The target is the CRISPR system Cms protein Csm2 from Thomasclavelia.

Target sequence: MDYNKKENYVKFPKINQPLHFEYVNYAELYLPGKLAYQYAKKFENIPNHQIRKILDTVKIALKQSDKDFENAKKQMFMLVAMSAYNAGRMPKKLKVLYYFLSNTINEQSIKSKKDIEAFDQFFTSVVAYHKLFDRNQDRGKFLC

Starting binder: NEEREEEQRIAIRILREIMRKMEEVEEALAAAGGGGDSEELRKLKKKYAKQFIEVFEILLRLLQ

The two are predicted to dock like this:
């Protein structure tokens, strides 16, 4: 299938193992031009506050995970459901977040607190790169 | 928390500058074609990569 012909041709790998086993090659995740950078580029047309809102939800789930992992896991799954709802309302902008979240967060990827930690760490880097790219969208700051 | 936001802006400005410098080094390496000053350019690239990681970790902490 030629992904260049699909309307929202954004492909995120379906993760079928706990995230803390998936997110192990830090050089391929965090360095400039690598995975977190690439995902932030895919999200560059989404306002930073929408991306940050996802991260804030993950941090709440992580804090709950010591005392009630099942509730923390439920919070992570609710994040996917909310992203589907938001994508239905603004598909051109927000489907890319839904595709990322639905392929990354599932029963196989969130097995323990360590998996929520891995997601939090990785997605914090996505938010950081997203903020770095925001300069390219600042009209008054960028050009003379 | 306005102090934290200001620190984020400073870190972002520094990171953008380092990324620009790293891109310049990559362009110089491509132009050198493995000749002459490639060793000095590789050392400079490693220096900037280390600086990037140090400041990026600061930004990550500020986003906590």
């Amino acid at each position: 299938m030629d992904y260049n012909k699909k309307e929202n041709y954004v492909k995120f790998p379906k993760i079928n193992q706990p995230l803390h086993f998936e997110y192990v090659n830090y050089a391929e995740l965090y360095l400039p031009g690598k995975l977190a950078y690439q995902y932030a580029k895919k999200f560059e047309n989404i306002p930073n506050h929408q991306i940050r809102k996802i991260l804030d939800t993950v941090k709440i789930a992580l804090k709950q995970s010591d005392k009630d992992f099942e509730n923390a896991k439920k919070q992570m799954f609710m994040l996917v459901a909310m992203s589907a709802y938001n994508a239905g309302r603004m598909p051109k902008k927000l489907k890319v977040l839904y595709y990322f979240l639905s392929n990354t967060i599932n029963e196989q990827s969130i097995k323990s607190k360590k998996d929520i930690e891995a997601f939090d760490q990785f997605f914090t880097s996505v938010v950081a790169y997203h903020k770095l790219f925001d300069r390219n969208q600042d009209r008054g700051k960028f050009l003379c | 928390n306005e102090e934290r936001e200001e620190e984020q802006r400073i870190a972002i400005r520094i990171l953008r500058e380092i990324m620009r410098k790293m891109e310049e080094v990559e362009e110089a390496l491509a132009a050198a074609g493995g000749g002459g000053d490639s060793e000095e350019l590789r050392k400079l690239k490693k220096k900037y990569a280390k600086q990037f990681i140090e400041v990026f970790e600061i930004l990550l902490r500020l986003l906590q």

All structures and binding effects described here are computed predictions, not experimental findings.

Step 1 makes L15N/R16Y in the binder's first helix. Both original residues touch target Leu132, and Arg16 also hydrogen bonds to the backbone of target Lys131 and Leu132, near the like-charged Arg135. When evaluated, the pair greatly hurts predicted binding, and no reliable complex emerges. Losing both a hydrophobic contact and arginine's hydrogen bonds is a plausible cause.

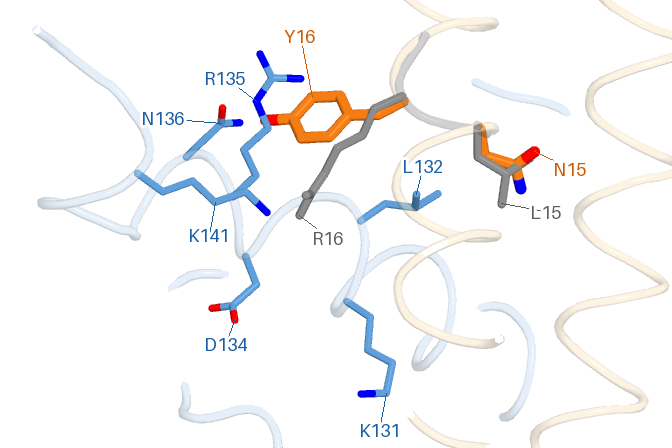
L15N/R16Y overlaid on the earlier pose near target Lys131 and Leu132, with old side chains gray, new ones orange and target residues blue. Only one of the repeated predictions is pictured each time, with dashes for its possible hydrogen bonds; the text counts only contacts that most of the models share.

For step 2, consider R16Q/F56Y. Alongside Arg16, it replaces Phe56, which reaches from the second helix to target Ser125, Ala128 and Tyr129. Predicted affinity falls far below that of the running best, and the binder's placement becomes uncertain. Glutamine may not reach the target backbone, and tyrosine's hydroxyl may be costly to bury.

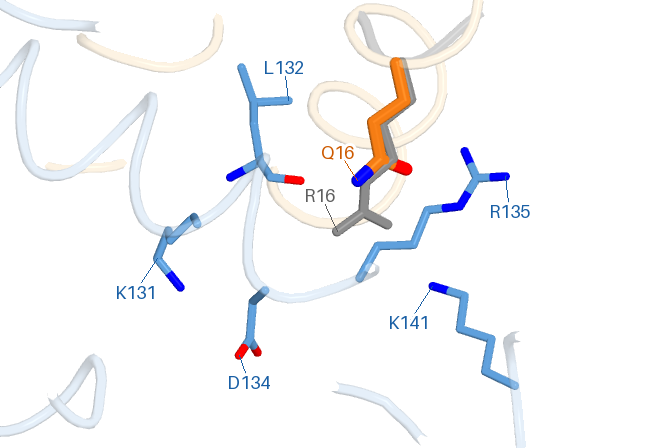
R16Q overlaid on the earlier pose near target Lys131 and Leu132.

Step 3 is L15W/M19L/L63F. Binder Leu15 and Met19 share target Leu132, and Met19 also meets target Tyr37. Binder Leu63 rests against target Thr124, Val127, Ala128 and Lys131, its backbone hydrogen bonded to Arg52. In the model, the set appears to compromise binding severely, leaving no dependable pose. All three positions stay hydrophobic, which suggests that shape matters too.

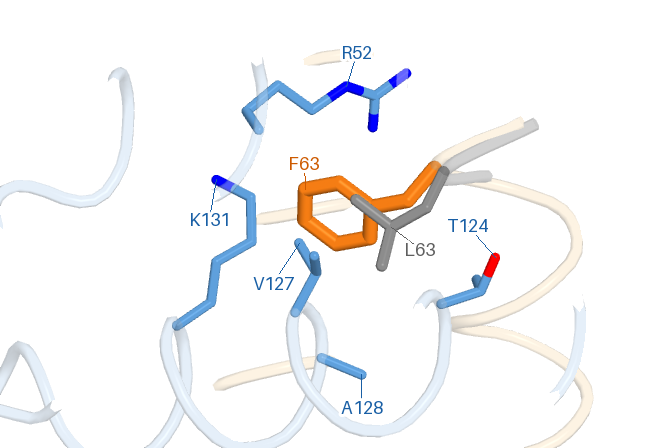
L63F overlaid on the earlier pose near target Thr124, Val127 and Ala128.

Step 4, F52D/F56T, changes the two binder rings that contact target Tyr129, of which Phe52 also touches target Pro32. The mutations badly hurt computed binding. The new contacts cannot be assigned, but small polar side chains probably cover this surface poorly, and burying aspartate means stripping water from a charge.

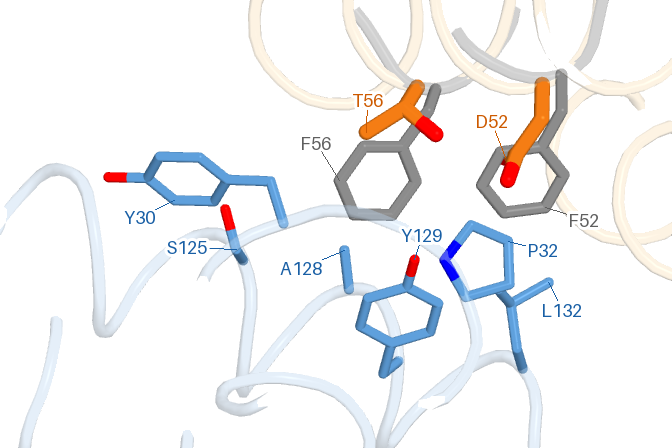
F52D/F56T overlaid on the earlier pose near target Pro32 and Tyr129.

For step 5, take I12V/R16H/L59M. Binder Ile12 joins Arg16 at target Lys131 and Leu132, while binder Leu59 lies on target Ala128. Expected affinity is sharply lowered, with no trustworthy arrangement of the chains. Valine and histidine may be too short to preserve the first helix's contacts.

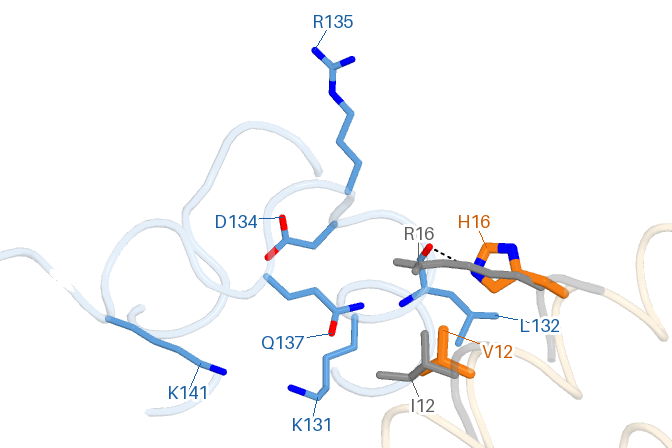
I12V/R16H near target Lys131 and Leu132.

Step 6, I12D/R16W, changes only those two neighbors of target Lys131 and Leu132. It appears to weaken predicted binding greatly, and the binder finds no clear position. Aspartate might seem a good partner for lysine, but the site probably favors nonpolar packing along lysine's carbon chain. Tryptophan also has fewer hydrogen bond donors than arginine.

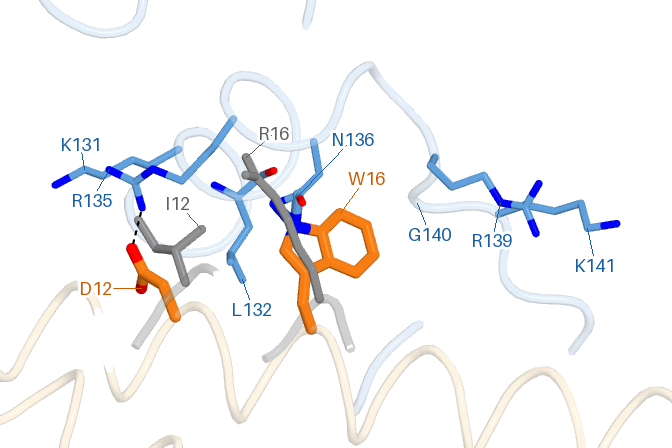
I12D/R16W near target Lys131, Leu132 and Arg135.

Step 7, R16E/L59A/L63M, replaces the backbone-binding arginine and both binder leucines around target Ala128. On evaluation, modelled binding suffers heavily and the pose is unresolved. Charged glutamate cannot donate hydrogen bonds and alanine may leave a gap, which could outweigh any relief of repulsion from target Arg135.

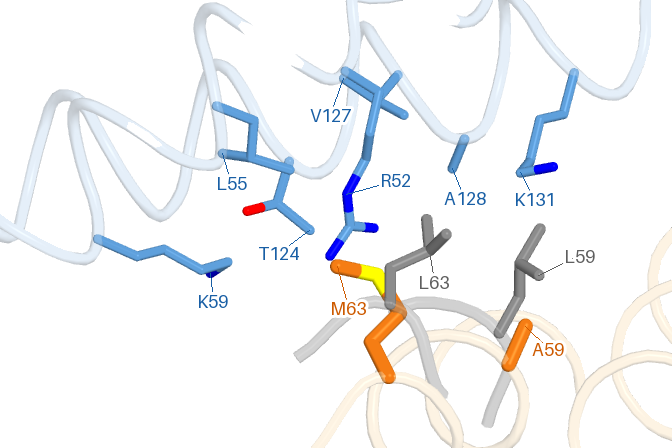
L59A/L63M overlaid on the earlier pose near target Val127 and Ala128.

For step 8, consider I12Q/F52T/Q64D. On the target, the isoleucine touches Lys131 and Leu132, the phenylalanine touches Pro32 and Tyr129, and the glutamine hydrogen bonds to Lys59. Predicted affinity drops steeply, without a credible complex. Making two hydrophobic contacts polar probably costs more than an aspartate near target Lys59 could repay.

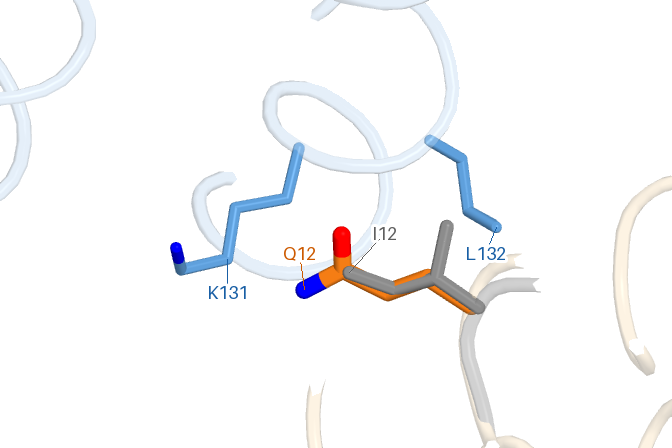
I12Q overlaid on the earlier pose near target Lys131 and Leu132.

Step 9 is F52H/L60A. Besides the ring on target Pro32 and Tyr129, it changes binder Leu60, which covers target Thr124 and Ser125. The pair appears to compromise predicted binding. Binder His52 lies against target Leu31, Pro32 and Tyr129 and hydrogen bonds to that tyrosine, and binder Gln64 settles against target Lys59. Ala60, however, only grazes target Thr124. Lost leucine packing may outweigh the new hydrogen bond, though histidine's polarity could also contribute.

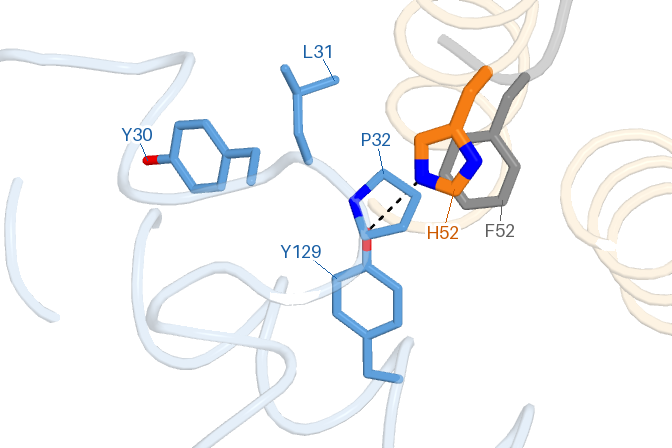
F52H near target Leu31, Pro32 and Tyr129.

Step 10 is Q8W/R16Q. Binder Gln8 only brushes target Lys131, whose backbone Arg16 holds. The calculation finds binding much worse and gives no reliable pose. Since Gln8 has little contact to lose, suspicion falls on removing arginine, although the bulky tryptophan could interfere as well.

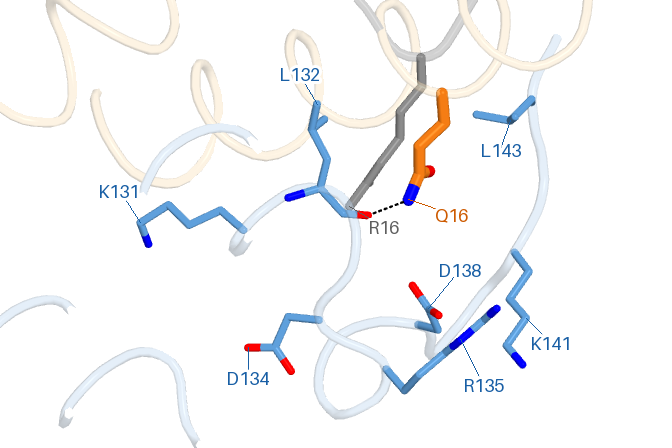
R16Q near target Lys131, Leu132 and Asp138.

For step 11, take I12V/R16N, again at the binder positions contacting target Lys131 and Leu132. Computed affinity is far below that of the running best, still the starting design, and the docking is uncertain. Both side chains shorten, so insufficient reach is a reasonable explanation.

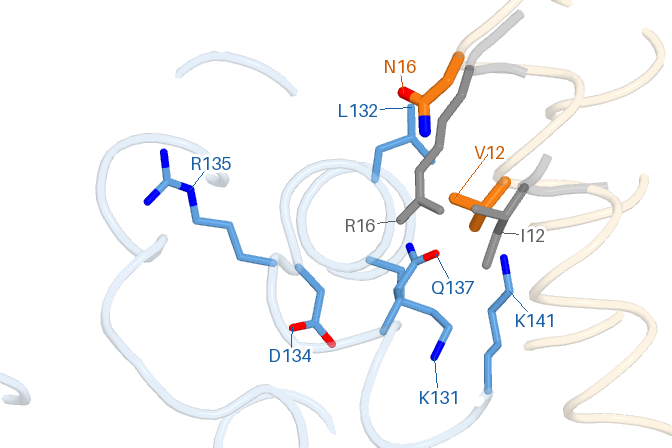
I12V/R16N near target Lys131 and Leu132.

Step 12, E17A/A49E, changes one residue in each binder helix, neither in steady contact with the target. It appears to boost predicted binding, and both mutations are carried forward. Ala17 stays out of contact, while Glu49 now leans on target Leu31. Its longer side chain may extend the interface, and alanine may stabilize the first helix, but their contributions cannot be separated.

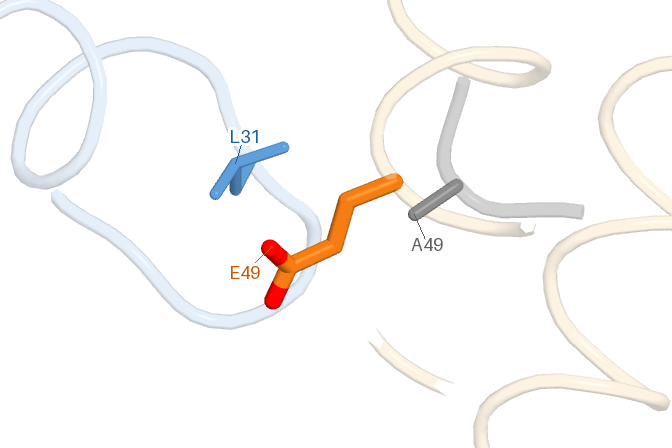
A49E beside target Leu31.

Step 13, F56R/L60I/L63V, alters the second-helix face that covers target Thr124, Ser125 and Ala128, where binder Phe56 now also reaches target Tyr30. Evaluation predicts a large loss of binding, and no definite pose results. Arginine likely brings charge into a packed site, while isoleucine and valine branch near the backbone and may fit less well than leucine.

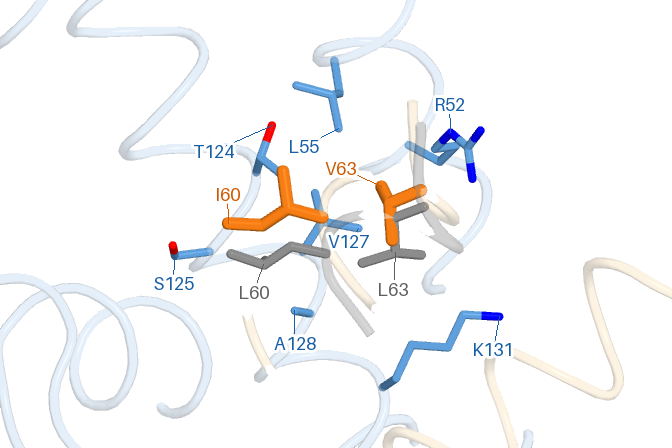
L60I/L63V near target Thr124, Ser125 and Val127.

For step 14, consider N1S/Q51E/Q64S. Binder Asn1 and Gln51 have no lasting target contacts, and Gln64 now only skims target Arg52 and Lys59. Predicted affinity is raised, making this the running best. Ser1 and Glu51 remain off the interface and Ser64 just brushes target Lys59, so the contacts do not explain the gain.

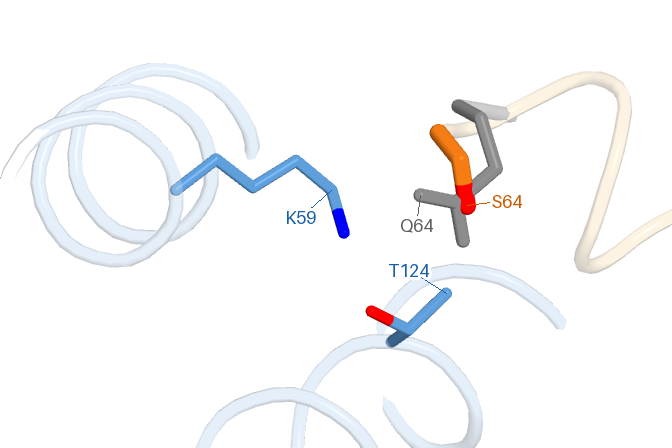
Q64S near target Lys59 and Thr124.

Step 15 is I12L/M19I/F56Y. In the running best, Ile12 meets target Lys131 and Leu132, Met19 meets target Tyr37, and Phe56 meets target Ser125, Ala128 and Tyr129. The set appears to damage modelled binding severely, leaving the placement in doubt. Each swap is conservative, but together altered branching and an added hydroxyl may spoil a close fit.

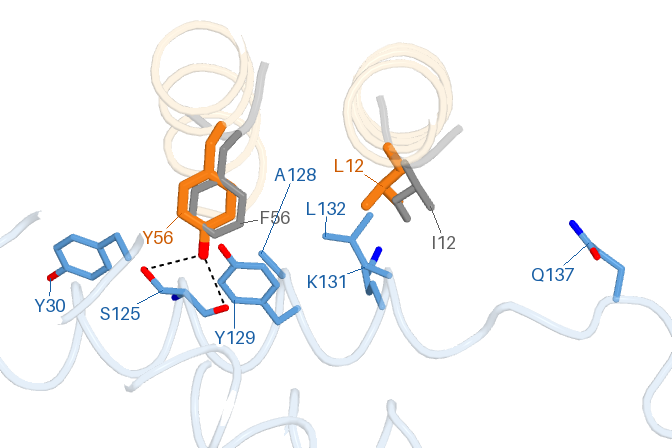
I12L/F56Y near target Ser125, Tyr129 and Leu132.

Step 16, I12V/M19I/F56S, revisits those positions and their target contacts. When evaluated, it greatly hurts predicted binding, again with no convincing complex. All three side chains lose reach, and serine probably leaves empty much of the space the ring filled.

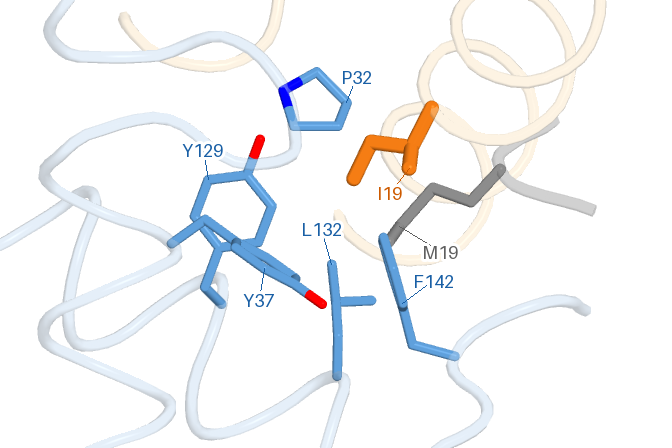
M19I near target Pro32, Tyr37 and Tyr129.

For step 17, consider I18L/E24K/E54R, at binder positions with no persistent target contact. Relative to the running best, predicted affinity is raised, and the mutations are kept. The new residues also stay out of contact, but binder Met19 gains target Tyr129 and binder Leu60 gains target Tyr30. The benefit may be indirect, through helix packing or overall charge.

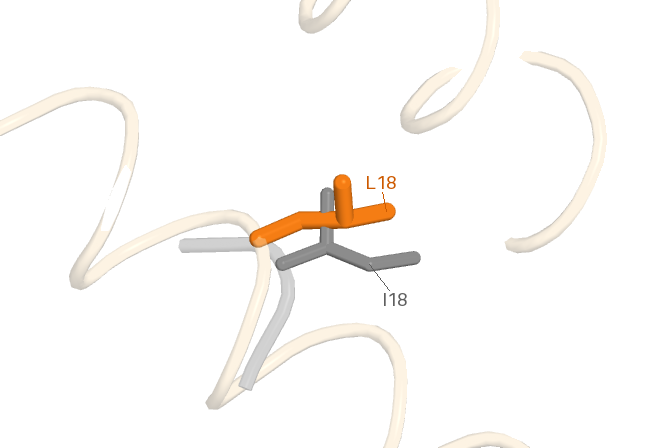
I18L, with no target residue near enough to draw.

The overall best design combines E17A/A49E, N1S/Q51E/Q64S and I18L/E24K/E54R. It has a confidently modelled interface and is predicted to bind far better than the start.

Final binder: SEEREEEQRIAIRILRALMRKMEKVEEALAAAGGGGDSEELRKLKKKYEKEFIRVFEILLRLLS

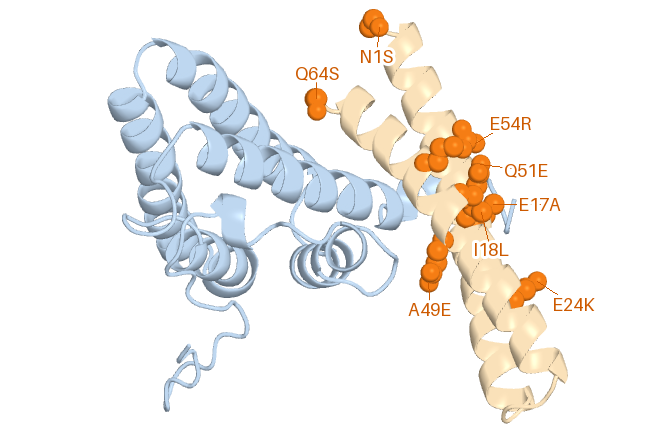
The final complex, with the target pale blue, the binder pale orange and side chains that differ from the start as orange spheres.

Against this target, the predictions favor a closely fitted hydrophobic face with an arginine beside it. On the binder's first helix, Ile12 and Leu15 cover target Leu132, while Met19 and Met22 meet target Pro32. Binder Arg16 hydrogen bonds to the target backbone and, in the final model, forms a salt bridge with target Asp138. On the second helix, the favored residues are phenylalanines at 52 and 56 against target Tyr129, leucines at 59, 60 and 63 around target Thr124 and Ala128, and Ile53 and Glu49 at target Leu31.

The predictions disfavor replacing Arg16, or shrinking, reshaping or adding polarity to the central hydrophobic residues, although mutations always come in groups here and no single one is isolated. The predicted gains come from keeping that core and varying positions at the rim or away from the interface.